Interviewer: The target is the bacterial endoribonuclease YbeY: MSDNTFSLSSTIAHYPTFPYREMKDAILGKKYELSVAFVGTARAQKLNVAYRQKTYVPNVLSFPLDDAHGEIYLCPEIAYPEAKDFNLTKDGYIAFLFIHGLLHLKGHDHGATMEALEQRYMKRFNIA

The starting nanobody, numbered sequentially, is: QVQLVETGGGLVQAGGSLRLSCAASGRTISSFNMAWFRQAPGTEREFVALIRGPTFKLYADSVKGRFVISRDNDKNMAYLQMNSLKSEDTAIYYCGAADGADSLNPRYVEEYGYWGQGTQVTVSS

Folding the sequences together gives this model.
Amino acid sequence: MSDNTFSLSSTIAHYPTFPYREMKDAILGKKYELSVAFVGTARAQKLNVAYRQKTYVPNVLSFPLDDAHGEIYLCPEIAYPEAKDFNLTKDGYIAFLFIHGLLHLKGHDHGATMEALEQRYMKRFNIA
Amino acid sequence: QVQLVETGGGLVQAGGSLRLSCAASGRTISSFNMAWFRQAPGTEREFVALIRGPTFKLYADSVKGRFVISRDNDKNMAYLQMNSLKSEDTAIYYCGAADGADSLNPRYVEEYGYWGQGTQVTVSS
């Protein structure tokens, strides 16, 4: 691989299989540098406290480091029970949260636009 | 930068209905996630309902099928229609607003930076 614009790591044993790089490239562009990490609940909470001063255990965190550089953290353990509220499979909800995190890094902040883009990319990548 | 004022609370018999209104001023609410939370004495504020954009709505399990959240961006208003009220619905109800650009997890109280003063809902048996 000739560029280092995408990395994925995990501190947990298992996480859903999706084309995370392709999803990142479609939403943020190939030149955007994204780091993705799957983490457990304790790590997720510590990050939320340290960087956002919030105490709940997050399902997703997005950190824009600059205009072309960011980080996403995902916590399947806290996310999976929420999937039914979105009428998604447990794995599909993880992909939804990833798309949601990508769109936040891109800066789409209009509610209707954000929801429309979420549904478009969910459909594009066949997420259910 | 945005001010929220709730109205519509009051005393109602079990089985009855109330409609809460949340009037916003200062900025339009079209880009905000709007939510209702409630707080009974001695408890934390708990999530009731949220609306993202024009159509996405999420409800706490305890109110599903009984409550309906809505918004009217032209009037800069959010609403909570509460039907089939129960004594356990008694609480102060708060309208919250979270800027969509900063709100990753809109069901959580800590995501909301703007709040109204609250309106009391009391459900008598």

Designer: All structures and binding effects here are model predictions, so experiments might disagree.

Interviewer: Binder R52 salt-bridges target E118, G53 hydrogen-bonds target E115, F56 touches target F86, and E111 pairs with target R52 and K54. Is the effect of R52→L/G53→A/F56→L/E111→S on affinity positive, negative, or null?

Designer: Strongly negative, as predicted, with no reliable pose. Losing the salt bridges may contribute, but the edits can't be separated.

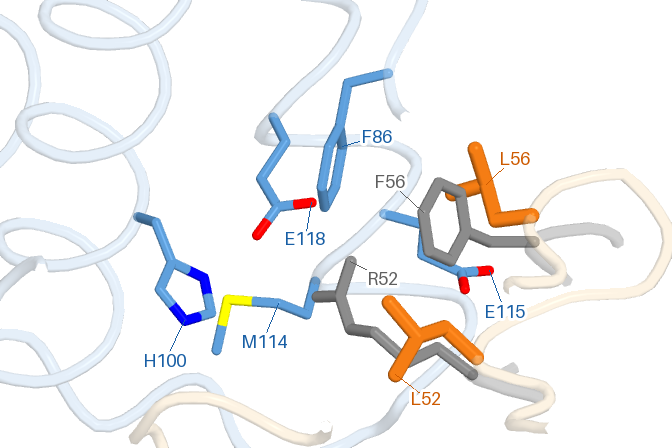
R52→L/F56→L overlaid on the earlier pose near target F86, E115 and E118, with old side chains gray, new ones orange and target residues blue. Dashes in these pictures mark polar contacts in a single prediction; only those that persist from model to model count as bonds in the text.

Interviewer: Rate R52→Y/L58→I/A101→S/Y108→E: helps, hurts, or neutral? Binder R52 meets target E115 and E118, L58 touches target D85, A101 grazes target H104, and Y108 rests on target Y56.

Designer: It helps predicted binding, and this design becomes the incumbent. Y52 hydrogen-bonds target E118 and reaches target F96, I58 adds target F86, and E108 keeps target Y56. S101 hydrogen-bonds target R52 and, through its backbone, target H104 and H110. Extra packing and hydrogen bonds probably share the credit.

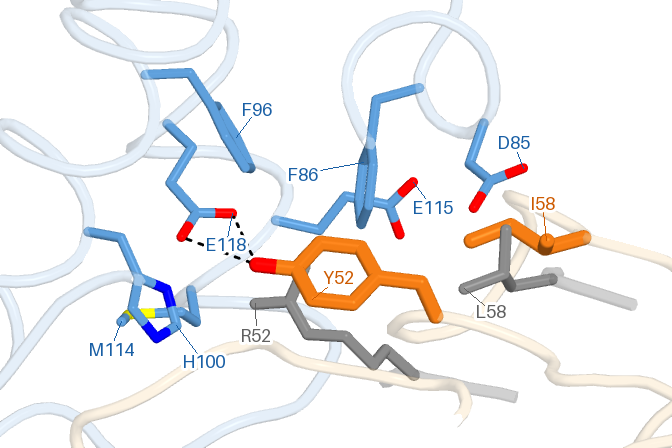
R52→Y/L58→I near target D85, F86, F96 and E118.

Interviewer: In CDR1, binder F32 grazes target H110 and N33 hydrogen-bonds it. In CDR3, N105 bonds target V57, N59 and E82. Is F32→N/N33→H/Y52→F/N105→S an upgrade over the incumbent?

Designer: No, it's a large predicted downgrade. N32 and H33 only brush target H110, F52 shifts to target F86, and S105 keeps just target Y56. The lost hydrogen bonds are plausible causes.

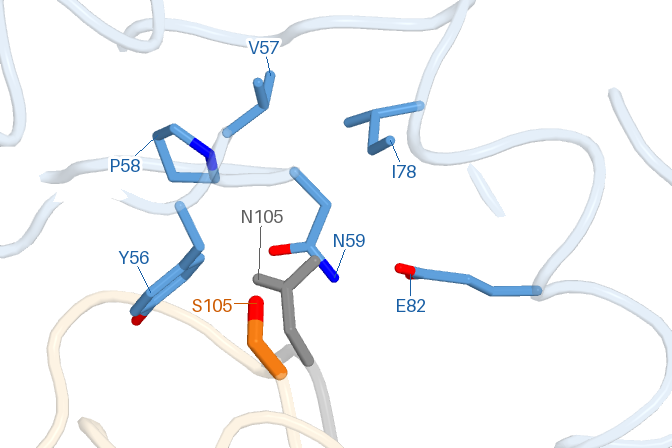
N105→S near target Y56, V57, N59 and E82.

Interviewer: Binder S103 hydrogen-bonds target R52 and Y56, L104 nestles against target F86, F96 and L97, and E110 bonds target K54 through Y56. Is complex formation favoured or disfavoured by Y52→L/S103→L/L104→Q/E110→W?

Designer: Heavily disfavoured in the prediction, which gives no dependable pose. Putting polar glutamine in a hydrophobic patch while removing hydrogen-bonding groups elsewhere probably suits neither surface.

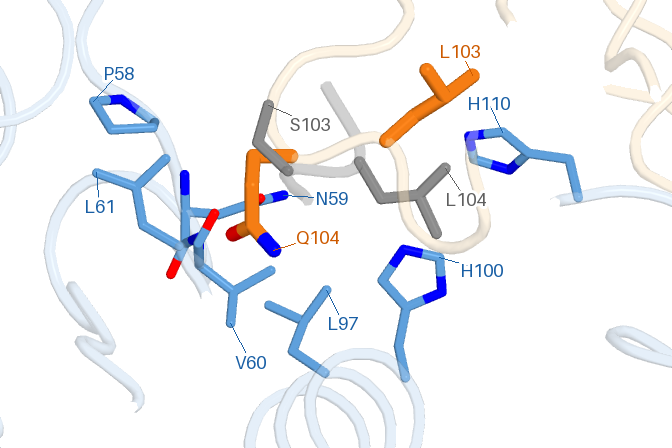
S103→L/L104→Q overlaid on the earlier pose near target N59, V60 and L97.

Interviewer: Binder G100 skims target H104, beside the contacts made by S101, S103 and L104. Tell me whether G100→L/S101→E/S103→D/L104→G affects binding.

Designer: It seems to: predicted binding weakens sharply, and the pose is uncertain. Removing leucine's hydrophobic bulk and crowding acids around binder D102 could both disrupt CDR3.

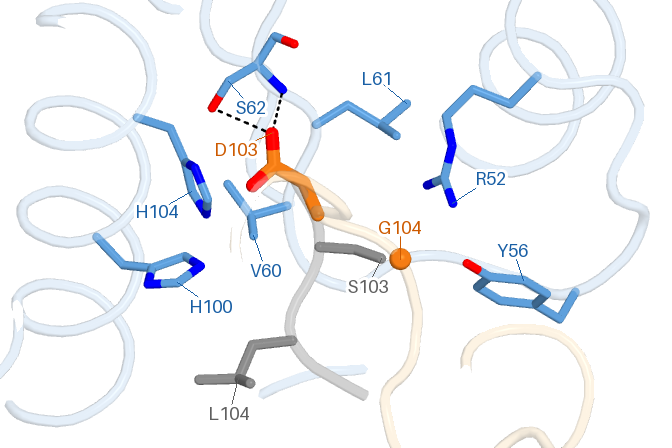
S103→D/L104→G near target R52, Y56 and H100.

Interviewer: In CDR2, binder P54 lies against target A112 and E115. Does P54→N sacrifice binding strength?

Designer: No, predicted strength is about preserved, and the incumbent stays. N54 still touches target A112 and its backbone bonds target E115, suggesting the proline ring is dispensable.

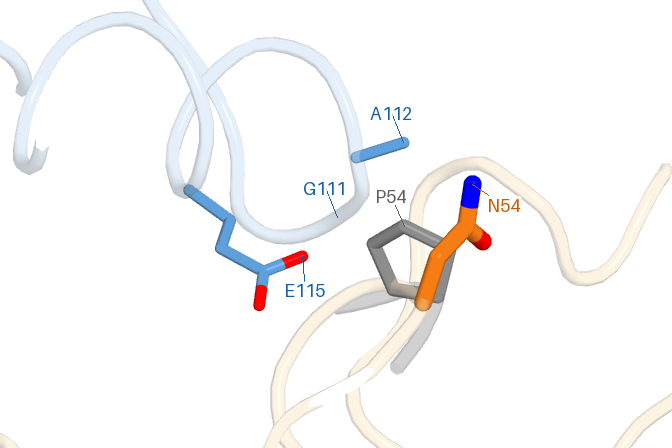
P54→N near target A112 and E115.

Interviewer: In CDR3, binder R107 salt-bridges target D85. Is the effect of R107→K positive, negative, or null?

Designer: Essentially null for computed affinity, so arginine stays. Lysine makes the same bridge, so either positive side chain appears to serve.

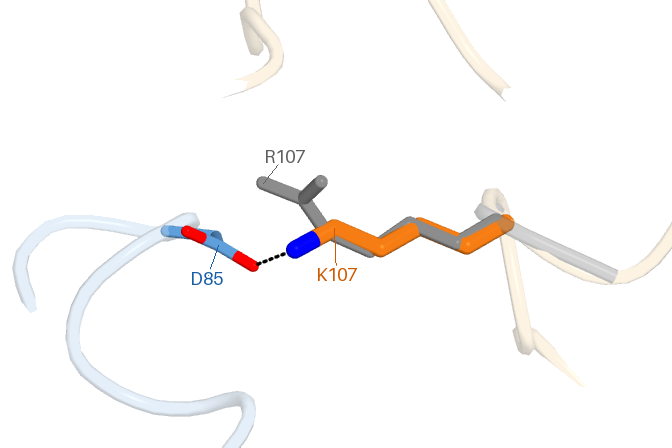
R107→K beside target D85.

Interviewer: Binder S31 brushes target D109 and H110, Y52 bonds target E118, and F56 and I58 cover target D85 and F86. How do you rate S31→Q/Y52→T/F56→M/I58→L?

Designer: It hurts predicted binding badly. Q31 remains peripheral, L58 keeps both contacts, and M56 meets target F86, F96 and E115. But T52 hardly reaches target E115, and binder N105 loses hydrogen bonds. Threonine may be too short to replace tyrosine, though that edit isn't isolated.

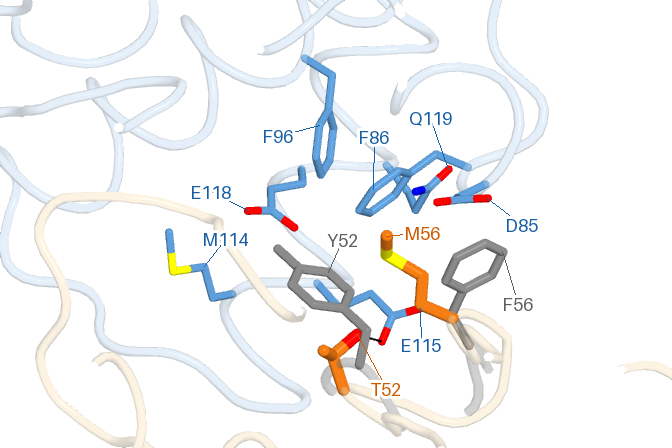
Y52→T/F56→M near target F86, F96, E115 and E118.

Interviewer: Binder G100 lightly touches target H104, D109 and H110. Is G100→A an upgrade?

Designer: No, it's a predicted downgrade. Alanine grazes the same residues and its neighbours even gain contacts, so the contacts don't explain it. Perhaps the loop needs glycine's backbone freedom.

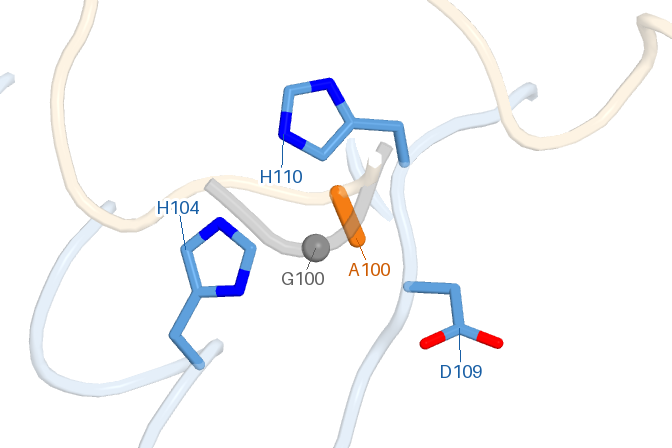
G100→A near target H104, D109 and H110.

Interviewer: Binder N33 bonds target H110, F56 meets target D85 and F86, N105 bonds the backbone of target V57 and N59, and P106 skims target F86. Does N33→L/F56→W/N105→Y/P106→L favour or disfavour complex formation?

Designer: It's predicted to disfavour it. W56 spreads across target F86, F96, E115 and Q119, and L106 brushes target H110. L33 and Y105 still touch the target but lose their hydrogen bonds, which the added bulk apparently can't replace.

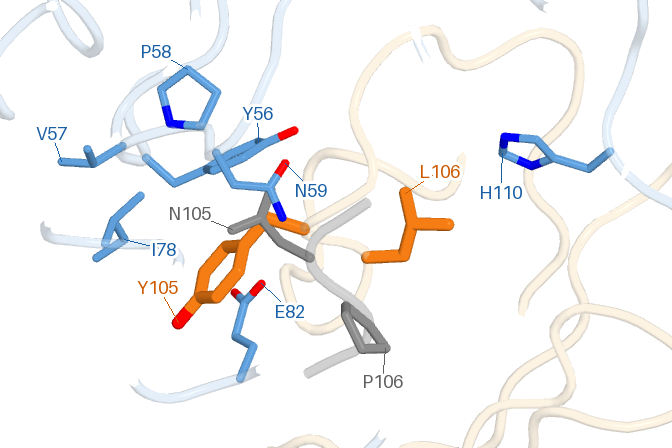
N105→Y/P106→L near target Y56, N59, E82 and H110.

Interviewer: Binder D102 lies against target strand residues L61 and S62, hydrogen-bonding target S62 and H100. Tell me whether D102→S affects binding.

Designer: It doesn't appear to in the prediction, so aspartate stays. Serine keeps the strand packing and bonds the backbone of target S62, suggesting the charge is optional.

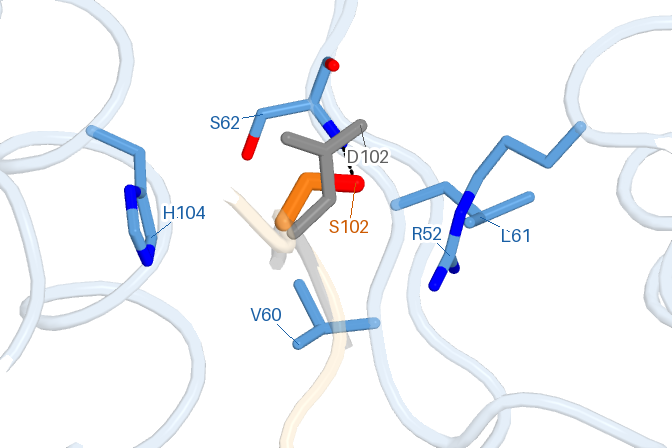
D102→S near target L61 and S62.

Interviewer: Binder S103 hydrogen-bonds target R52 and Y56 and pairs backbones with target V60. Does S103→A sacrifice binding strength?

Designer: Yes, modelled strength is sacrificed. Alanine makes only glancing contact with those residues. Since the edit removes just a hydroxyl, that group probably holds this part of CDR3 against the target.

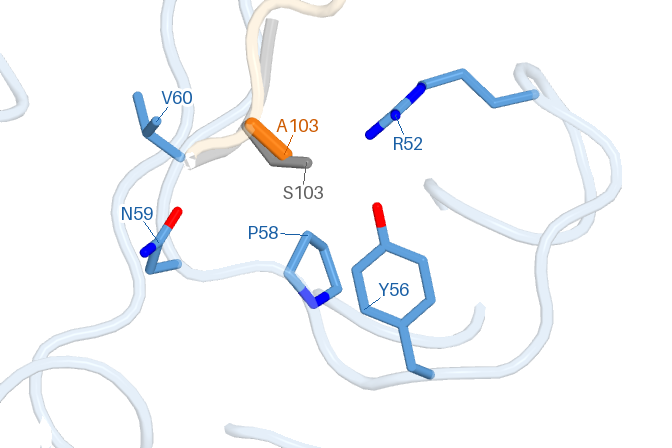
S103→A near target R52, Y56 and V60.

Interviewer: Binder Y52 contacts target F96 and E115 and hydrogen-bonds target E118. Is the effect of Y52→F alone positive, negative, or null?

Designer: Strongly negative for predicted affinity. The ring sits against target F86 and F96, but the bond to target E118 disappears, as does binder N105's bond to target V57. The hydroxyl seems to anchor CDR2 and may help seat CDR3 too.

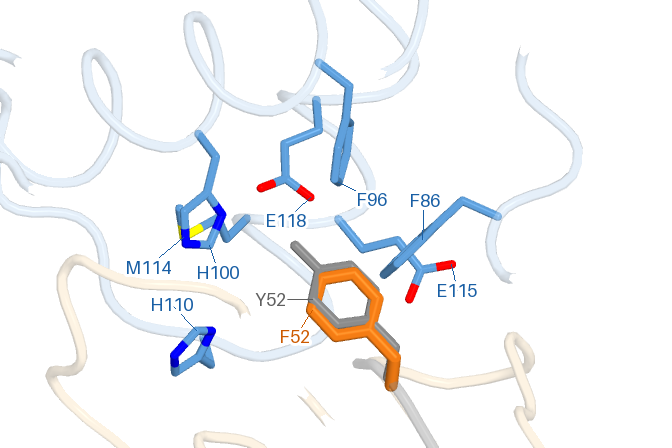
Y52→F near target F86, F96 and E118.

Interviewer: Binder P106 only just reaches target F86. Rate P106→F: helps, hurts, or neutral?

Designer: It helps modelled binding and joins the incumbent. F106 presses against target D85 and F86, and binder D102 gains contacts with target S62 and H104. The aromatic packing apparently outweighs losses elsewhere, including binder N105's bond to target E82.

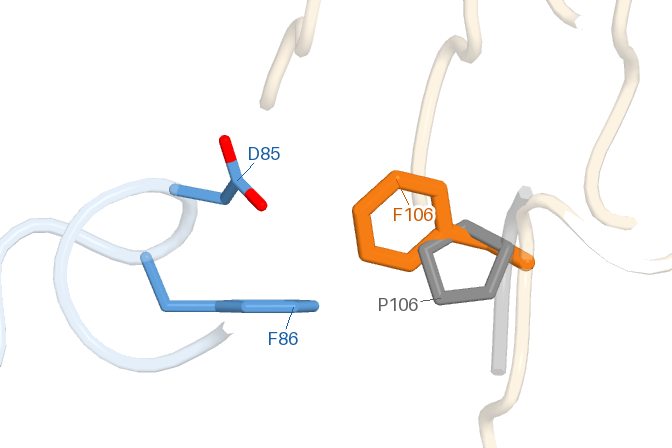
P106→F near target D85 and F86.

Interviewer: Binder Y52 now bonds target H100 and E118, G100 grazes target H104, N105 bonds target V57 and N59, and E111 engages target R52 and Y56. Is Y52→L/G100→L/N105→D/E111→S an upgrade?

Designer: No, it's a steep predicted downgrade, without a trustworthy pose. The tyrosine hydroxyl, asparagine's hydrogen-bond donor, a salt bridge and glycine's flexibility all go together, and any could matter.

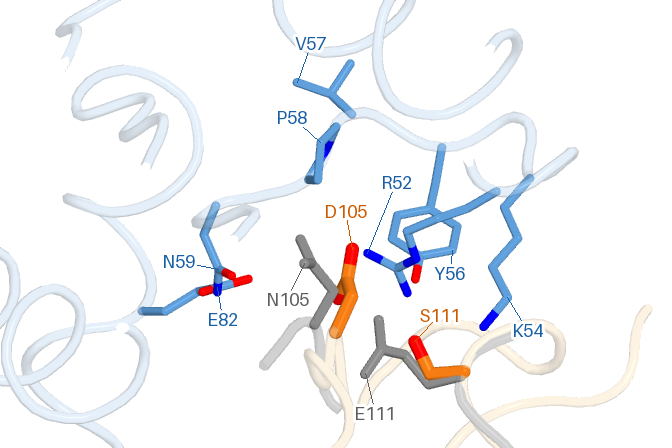
N105→D/E111→S overlaid on the earlier pose near target R52, Y56, V57 and N59.

Interviewer: Binder E111 salt-bridges target R52 and hydrogen-bonds target Y56. Is complex formation favoured or disfavoured by E111→H?

Designer: Disfavoured, by prediction. Histidine merely brushes target K54 and Y56, and binder S103 also loses its bond to target R52. A mostly neutral ring is probably a poor substitute for a carboxylate beside that arginine.

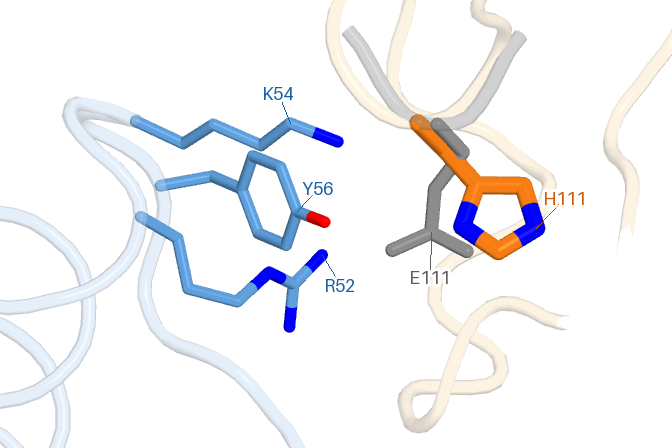
E111→H near target R52, K54 and Y56.

Interviewer: Binder F106 rests on target D85 and F86. Tell me whether F106→S affects binding.

Designer: It seems to: computed binding weakens greatly. Serine holds no lasting contact with the target. Together with proline's poorer showing, that suggests this position benefits from a large side chain that reaches target F86.

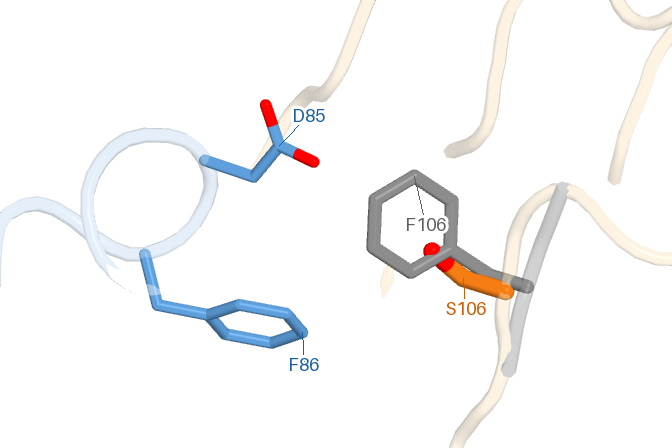
F106→S near target D85 and F86.

Interviewer: Which design comes out best overall?

Designer: The one carrying R52→Y/L58→I/A101→S/P106→F/Y108→E. It is predicted to bind far better than the start, with a confidently modelled interface: QVQLVETGGGLVQAGGSLRLSCAASGRTISSFNMAWFRQAPGTEREFVALIYGPTFKIYADSVKGRFVISRDNDKNMAYLQMNSLKSEDTAIYYCGAADGSDSLNFREVEEYGYWGQGTQVTVSS

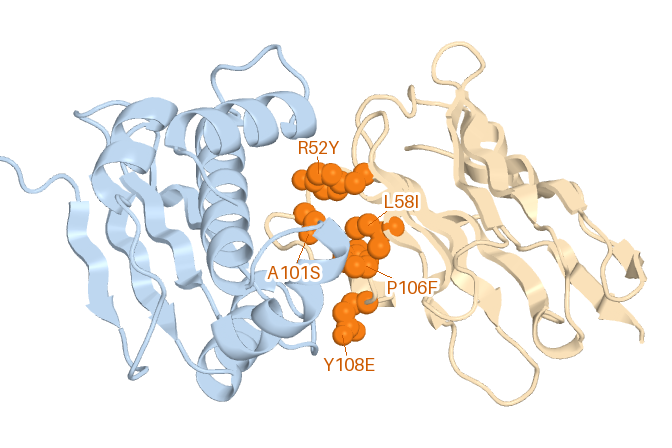
The final complex, with the target pale blue, the binder pale orange and side chains that differ from the start as orange spheres.

Interviewer: What does this target want from a binder?

Designer: The predictions favour hydrophobic packing around target F86 and F96, framed by hydrogen bonds. Single edits give the clearest support for tyrosine at binder position 52 to reach target E118, phenylalanine at 106 against target F86, glycine at 100, and serine at 103 and glutamate at 111 facing target R52 and Y56.

Binder L104, N105 and E110 also look worth keeping, the leucine for the hydrophobic patch and the others for the target's K54–N59 loop, though they change only alongside other edits. The same caution applies to crediting binder I58, S101 or E108. The binder tolerates asparagine at 54, serine at 102 and lysine at 107. The predictions argue against removing the hydroxyl at 52 or 103, enlarging 100, shrinking 106, or giving up the negative charge at 111.